Nanobody design against a glutathione S-transferase domain protein from Myxococcota

Target sequence: MRWIFHIVVAEQLSWGPDGRYAPPSLEAEGFVHASYKDRVEESAKLYFPAGATLVVLAIDPRKLDVPLHVADTPRGPMPHLHGAIPREAVTVLTLADVASHADSVVHSQR

Starting nanobody, numbered sequentially along the chain: DVQLQASGGGSVQAGGSLRLSCVASQNIDRFFSMGWYRQVPGSQRERVALISETSITYAGSVEGRFTISRDNAKNSIYLQMNNLKPEDSAVYYCRAVSYLSYWGQGTQVTVSS

A model of the two together, with the target as the first chain:
Amino acid sequence: MRWIFHIVVAEQLSWGPDGRYAPPSLEAEGFVHASYKDRVEESAKLYFPAGATLVVLAIDPRKLDVPLHVADTPRGPMPHLHGAIPREAVTVLTLADVASHADSVVHSQR
Amino acid sequence: DVQLQASGGGSVQAGGSLRLSCVASQNIDRFFSMGWYRQVPGSQRERVALISETSITYAGSVEGRFTISRDNAKNSIYLQMNNLKPEDSAVYYCRAVSYLSYWGQGTQVTVSS
């Protein structure tokens, strides 16, 4: 199971009254676009203006209560969340901290 | 820094056709989706059509009459509007959706009886 990441302009991150963040694609398309670790820097360069202040939501998929679907795209597999992002699943990172973040979730022993 | 330029609005009689165009200032394959919305004064903008790499969606009131299309080479989307009705009269807006949302300037469509 892999961590998934969602990039946000820092001033636009807003937790609604239900403790969730709803990016524009959720209203427009019915799902949230996210990426795996290896695509985060590329996405920041491609989709955001130079000089934008960005944060990255590191999302633990074990803490999701919304469906996760991995779509095949020309750029490889891309995770889609079919609901707003719960705050409980999120660690907020700077863009610089993404490189040192784990790629895979460590399974707990029982 | 994304700019969207909508054009092609105008006046037609009911039953007529119009084709709207929206040109983006950047390569449109960088967006997750693009679409058309419309607004009558005093109402909220309503989604008319949305196109992504994998899907096309229409509002029920326009399905079968309107066709959205995309031309990546021209950085454009289009809305072919056939069999127009007076209730289709509105300002039509182009939208591009990525991690951010971008709106074009509106183009007026007026359908007379």

All structures and binding effects described here are computed, and none has been measured.

1. How does the swap R95K, in the binder's CDR3, fare? It scores below the starting design. Both arginine and lysine form a salt bridge with target E27, so the contacts do not explain the gap. Arginine's longer reach and broader charged tip may suit that carboxylate better.

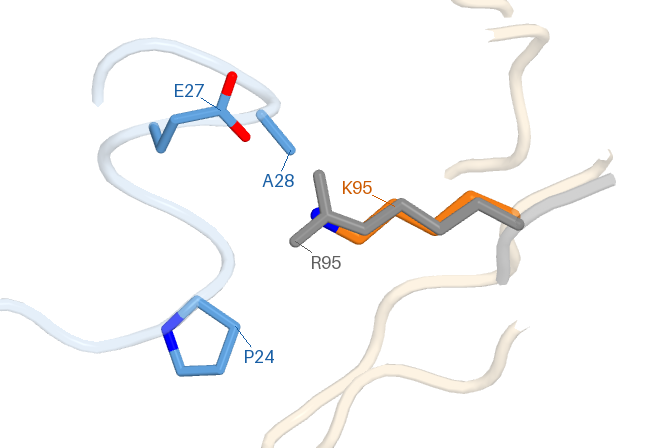
R95K near target P24, E27 and A28, with the old side chain in gray, the new one in orange and target residues in blue. These views use one predicted model apiece and draw its polar contacts as dashes; the text counts only contacts that most of the models share.

2. What does Y99R do in CDR3? It brings a large predicted loss. Tyrosine lies against target H6, I7, Y47 and F48, while arginine trades Y47 for target H33. This largely aromatic and nonpolar patch probably accommodates a ring better than a positive charge.

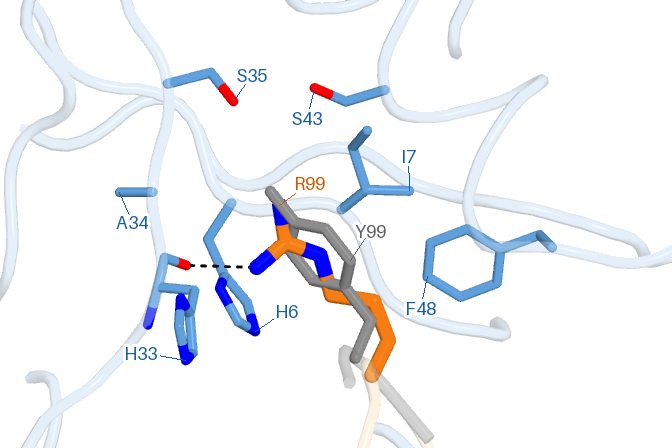
Y99R with target H6, I7, H33 and F48 among the surrounding residues.

3. What about F32L/R95M, in CDR1 and CDR3? The design ranks far below the start and cannot be placed reliably on the target. The swaps remove a ring that touched target H33 and the charge that paired with target E27. Either could be responsible.

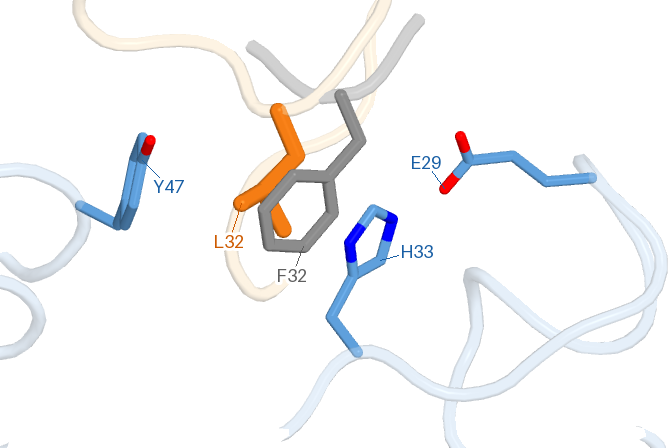
F32L beside target E29, H33 and Y47.

4. How does S33A in CDR1 compare? It outperforms the start in silico and becomes the current lead. Alanine stays against target E29 without serine's hydrogen bond to it. Binder L50 gains contact with target A28, while binder E53 leaves target P74. The hydrogen bond may have done little to repay the cost of removing water from the two polar groups.

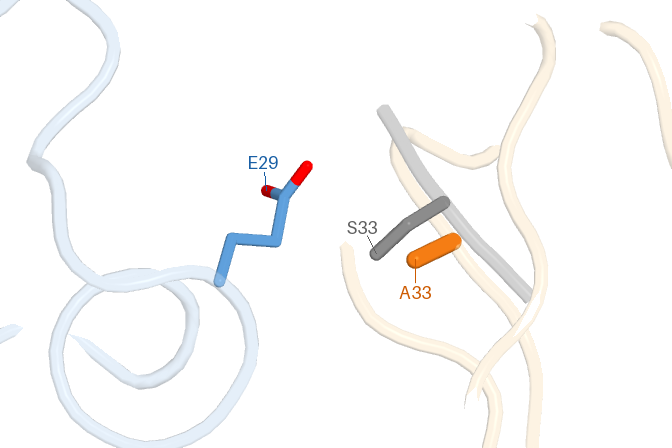
S33A next to target E29.

5. What follows from R30V/F32H, both in CDR1? The pair scores below the current lead. Binder residue 30 only grazes target L46 and Y47, whether arginine or valine. Histidine keeps phenylalanine's contacts with target H33 and Y47 and adds a hydrogen bond to H33. A more polar ring may fit less well, but the swaps' effects cannot be separated.

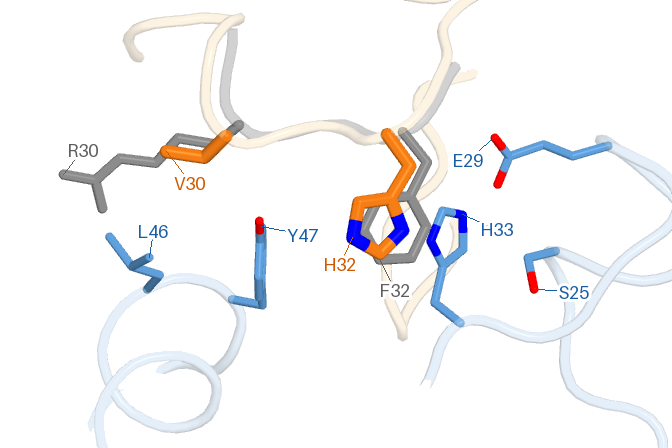
R30V/F32H with target S25, E29, H33, L46 and Y47.

6. Where does F32I/L100I rank? Far lower than the current lead, with no dependable model of the complex. In the lead, binder F32 meets target H33 and Y47, and binder L100 in CDR3 meets target V9 and F48. Isoleucine is also nonpolar but branches near the backbone, so shape may be the problem at either site.

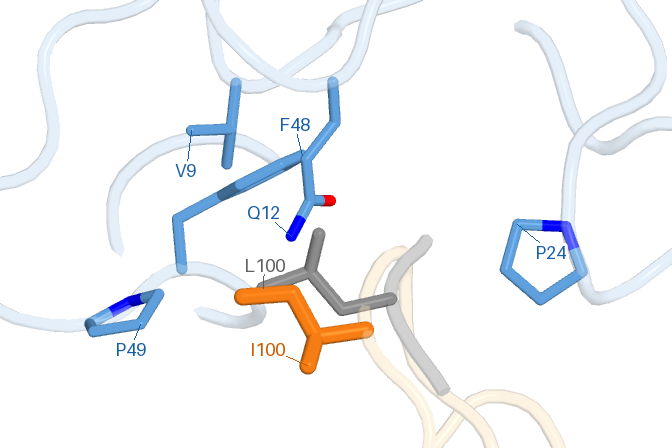
L100I near target V9, Q12, P24, F48 and P49.

7. What is the effect of S98A in CDR3? It is a predicted loss. Serine only brushes target P24, S25 and Y47, and alanine keeps just the faint contacts with P24 and S25. Losing the hydroxyl, or the slight reach toward Y47, may matter, though such light contacts explain little.

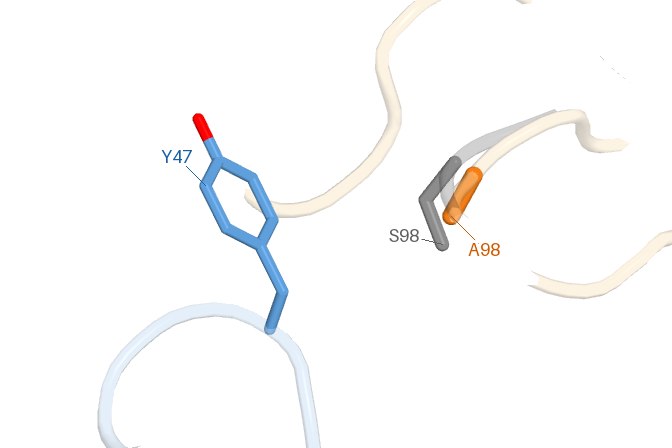
S98A beside target Y47.

8. And V97G, also in CDR3? It underperforms the current lead by a wide margin in silico. Valine rests against target P24, S25 and A28, whereas glycine merely skims target E29. Binder R95 loses its salt bridge to target E27 and settles against A28 and E29. Binder Y37 gains a hydrogen bond to the A28 backbone, but binder L50 and L100 each lose a contact. Valine seems both to fill space and to hold its neighbors in position.

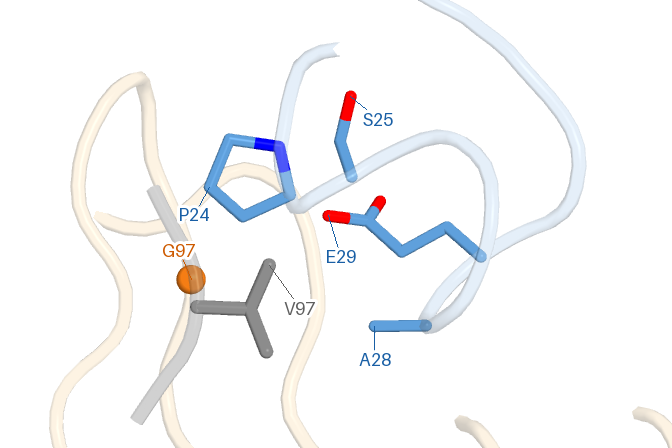
V97G with target P24, S25, A28 and E29.

9. What comes of S55R/S98T, in CDR2 and CDR3? The design scores above the current lead and replaces it, carrying S33A along. Threonine keeps a hydroxyl and adds a methyl group, and it sits firmly against target Y47, which serine only brushed. Binder residue 55 has no lasting target contact before or after. Binder R47, in the framework, gains a salt bridge to target E27, while binder L100 leaves target V9. T98 offers the more direct explanation, but neither swap is tested alone.

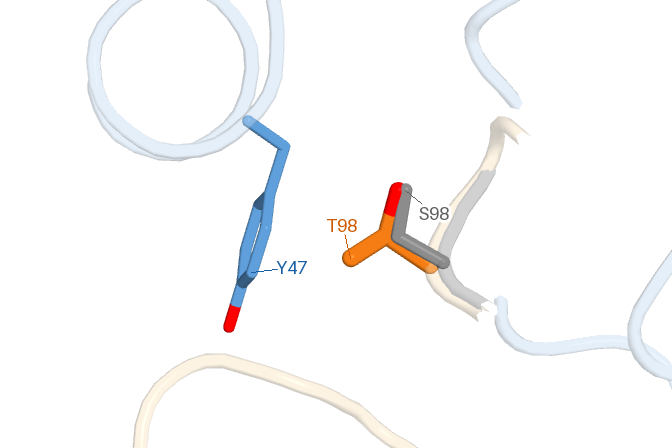
S98T beside target Y47.

10. How does R95W perform? It gives a large predicted loss. Tryptophan leans on target A28 but cannot form arginine's salt bridge to target E27. Binder R47 loses its own bridge to E27, and binder Y37 its hydrogen bond and packing there. A new hydrogen bond from binder R55 to the backbone of target E29 does not compensate. The bulky, neutral ring appears to break up the polar cluster around E27.

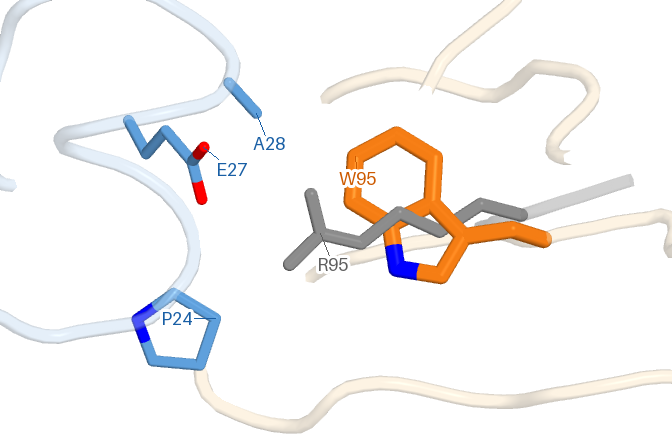
R95W near target P24, E27 and A28.

11. What happens with S101Y in CDR3? It ranks lower than the current lead. Both side chains touch target P24. With tyrosine, binder R95 gains a hydrogen bond to the P24 backbone, but binder V97 shifts from P24 toward target E29 and binder T98 loses target Y47. The larger residue may push the loop out of position.

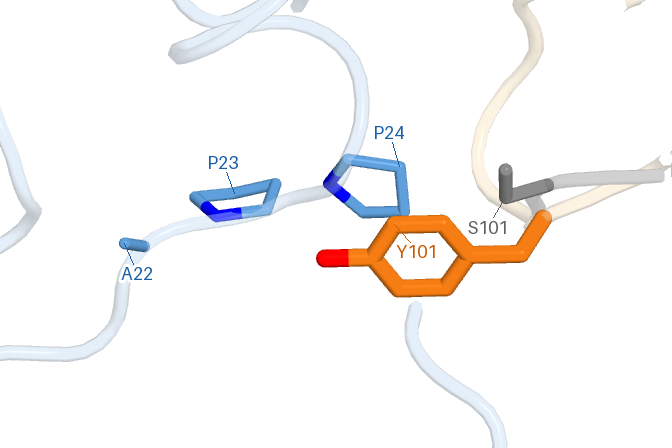
S101Y alongside target A22, P23 and P24.

12. How about F32Q/V97Y? This design scores far below the current lead, and its position on the target is uncertain. Glutamine replaces the ring against target H33 and Y47, while tyrosine brings a much larger group to valine's place by target P24, S25 and A28. Lost packing, crowding or both could be the cause.

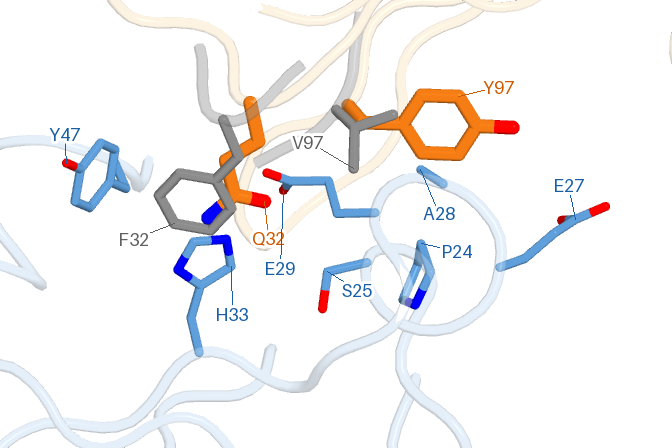
F32Q/V97Y with target P24, S25, E27, A28, E29, H33 and Y47.

13. What does A33S/T98S, restoring two starting serines, do? It underperforms the current lead in silico. Binder S33 regains its hydrogen bond to target E29, but binder S98 has only slight contact with target S25 and Y47, and binder R47 loses its salt bridge to target E27. Added contacts from binder R30, Y99 and L100 to target L46, I7 and V9, respectively, do not make up the difference. R55 remains, so it is not enough by itself to match the lead.

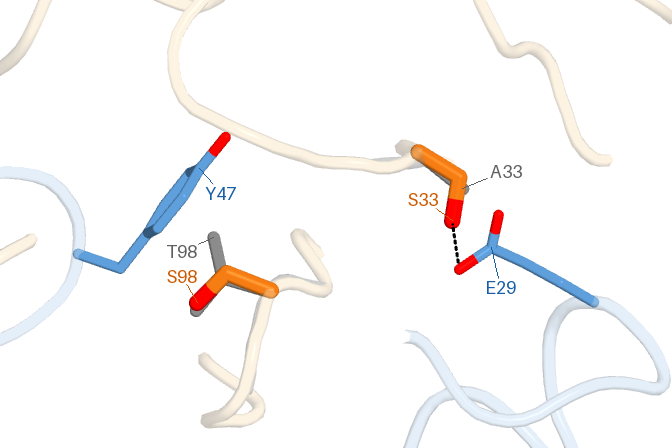
A33S/T98S with target E29 and Y47.

14. Where does F32L/S101T land? It ranks far lower than the current lead. Leucine still reaches target H33 and Y47, but threonine has less contact with target P24 than serine had. Binder Y37 no longer packs against target E27, and binder R47 loses both its salt bridge and its hydrogen bond to that residue's backbone. Either swap might shift the binder enough to loosen this cluster.

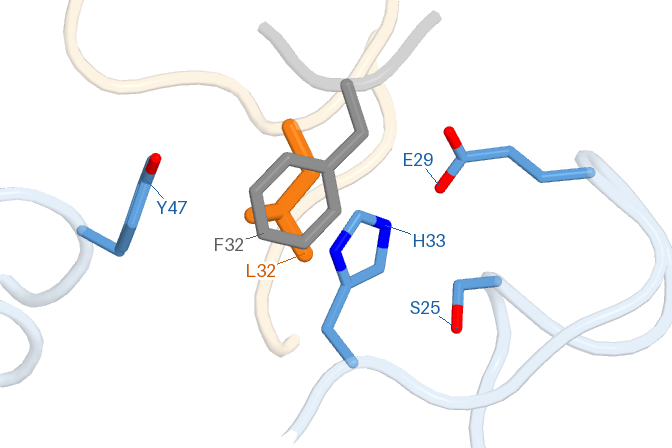
F32L near target S25, E29, H33 and Y47.

15. What difference does the added hydroxyl of F32Y make? The result is a large predicted loss. The ring still meets target H33 and Y47, yet binder Y37 loses its packing against target E27, binder R47 its salt bridge to E27, and binder L50 its contact with target A28. This single swap suggests that the site has little room for an extra polar group.

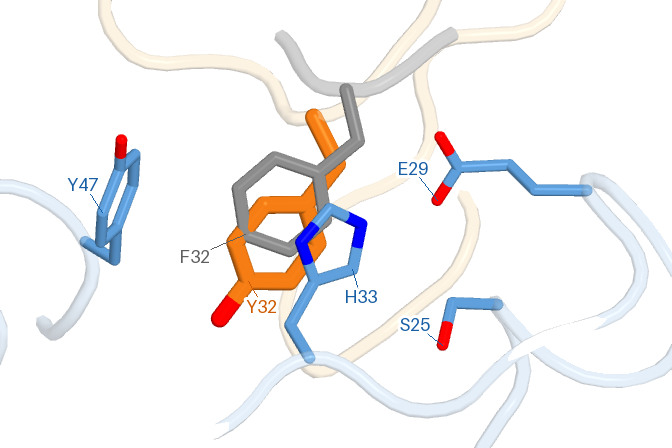
F32Y near target S25, E29, H33 and Y47.

16. How does Y99G fare? It scores below the current lead. Tyrosine covers target H6, Y47 and F48, while glycine comes only lightly against target P24, Y47 and F48. Binder T98 loses target Y47, and binder R47 its bonds to target E27. New contacts may soften the loss: binder L100 reaches target V9 and Q12, and binder R30 hydrogen-bonds to the backbone of target K45. Although the leads differ, removing the ring seems less costly than replacing it with arginine.

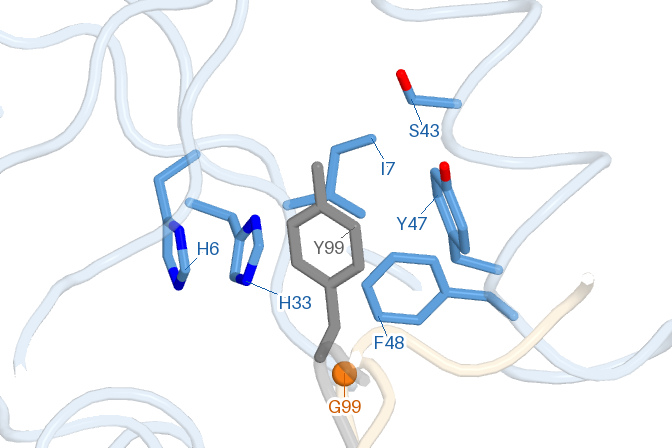
Y99G with target H6, I7, H33, S43, Y47 and F48.

17. What does V97R bring? It heavily underperforms the current lead in silico, and no reliable binding arrangement emerges. A long, charged side chain replaces the compact valine against target P24, S25 and A28. Taken with the glycine result, this suggests that the site needs filling, but with something modest and nonpolar.

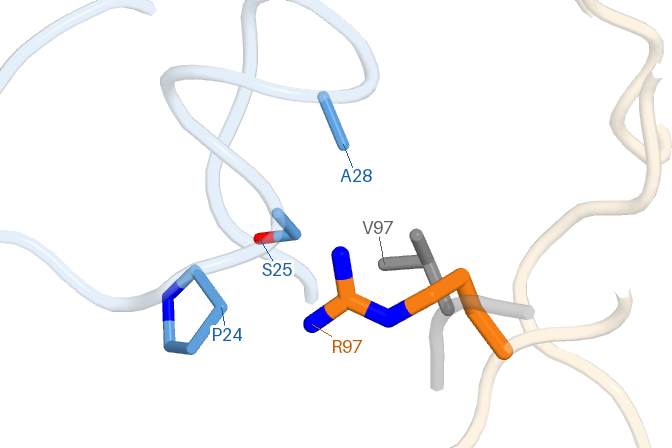
V97R beside target P24, S25 and A28.

The best design overall is design 9, which carries S33A/S55R/S98T. It ranks far above the start, and its interface is predicted with confidence.

Its sequence: DVQLQASGGGSVQAGGSLRLSCVASQNIDRFFAMGWYRQVPGSQRERVALISETRITYAGSVEGRFTISRDNAKNSIYLQMNNLKPEDSAVYYCRAVTYLSYWGQGTQVTVSS

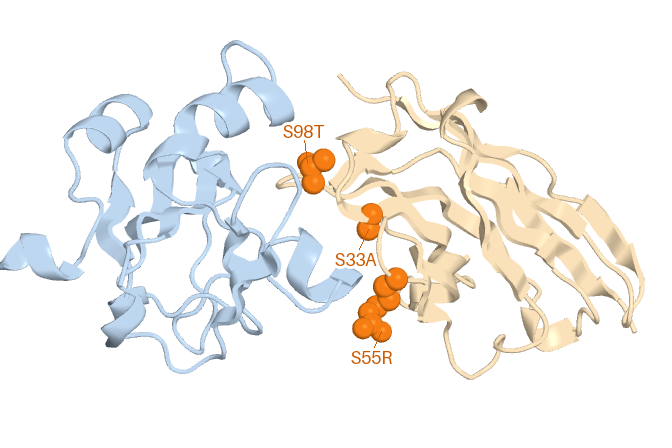
The whole final complex, with the target in pale blue, the binder in pale orange and the side chains that differ from the start as orange spheres.

So what does this target want from a binder? The predictions favor a polar cluster around target E27, with salt bridges from binder R95 and R47 and a hydrogen bond from binder Y37. Arginine is preferred at 95, even over lysine. Nearby, they favor small nonpolar side chains: binder A33 against target E29, and binder V97 against target P24, S25 and A28. Binder L50 also covers A28 and E29, though it is never varied.

On the target's aromatic surface, the predictions favor binder F32 against target H33 and Y47, and binder Y99 against target H6, Y47 and F48. Binder T98 adds contact with target Y47 and binder L100 with target F48, though the evidence for both comes from paired swaps. A small serine suits binder position 101, beside target P24. Binder R55 has no demonstrated role.

The changes predicted to be worth avoiding are arginine or glycine at binder positions 97 and 99, tryptophan at 95, and tyrosine at 32 or 101. Every design that replaces F32 ranks lower, though only tyrosine is tried alone. An extra hydrogen bond is no guarantee of a predicted gain, and even a small swap can cost contacts with target E27 elsewhere in the interface.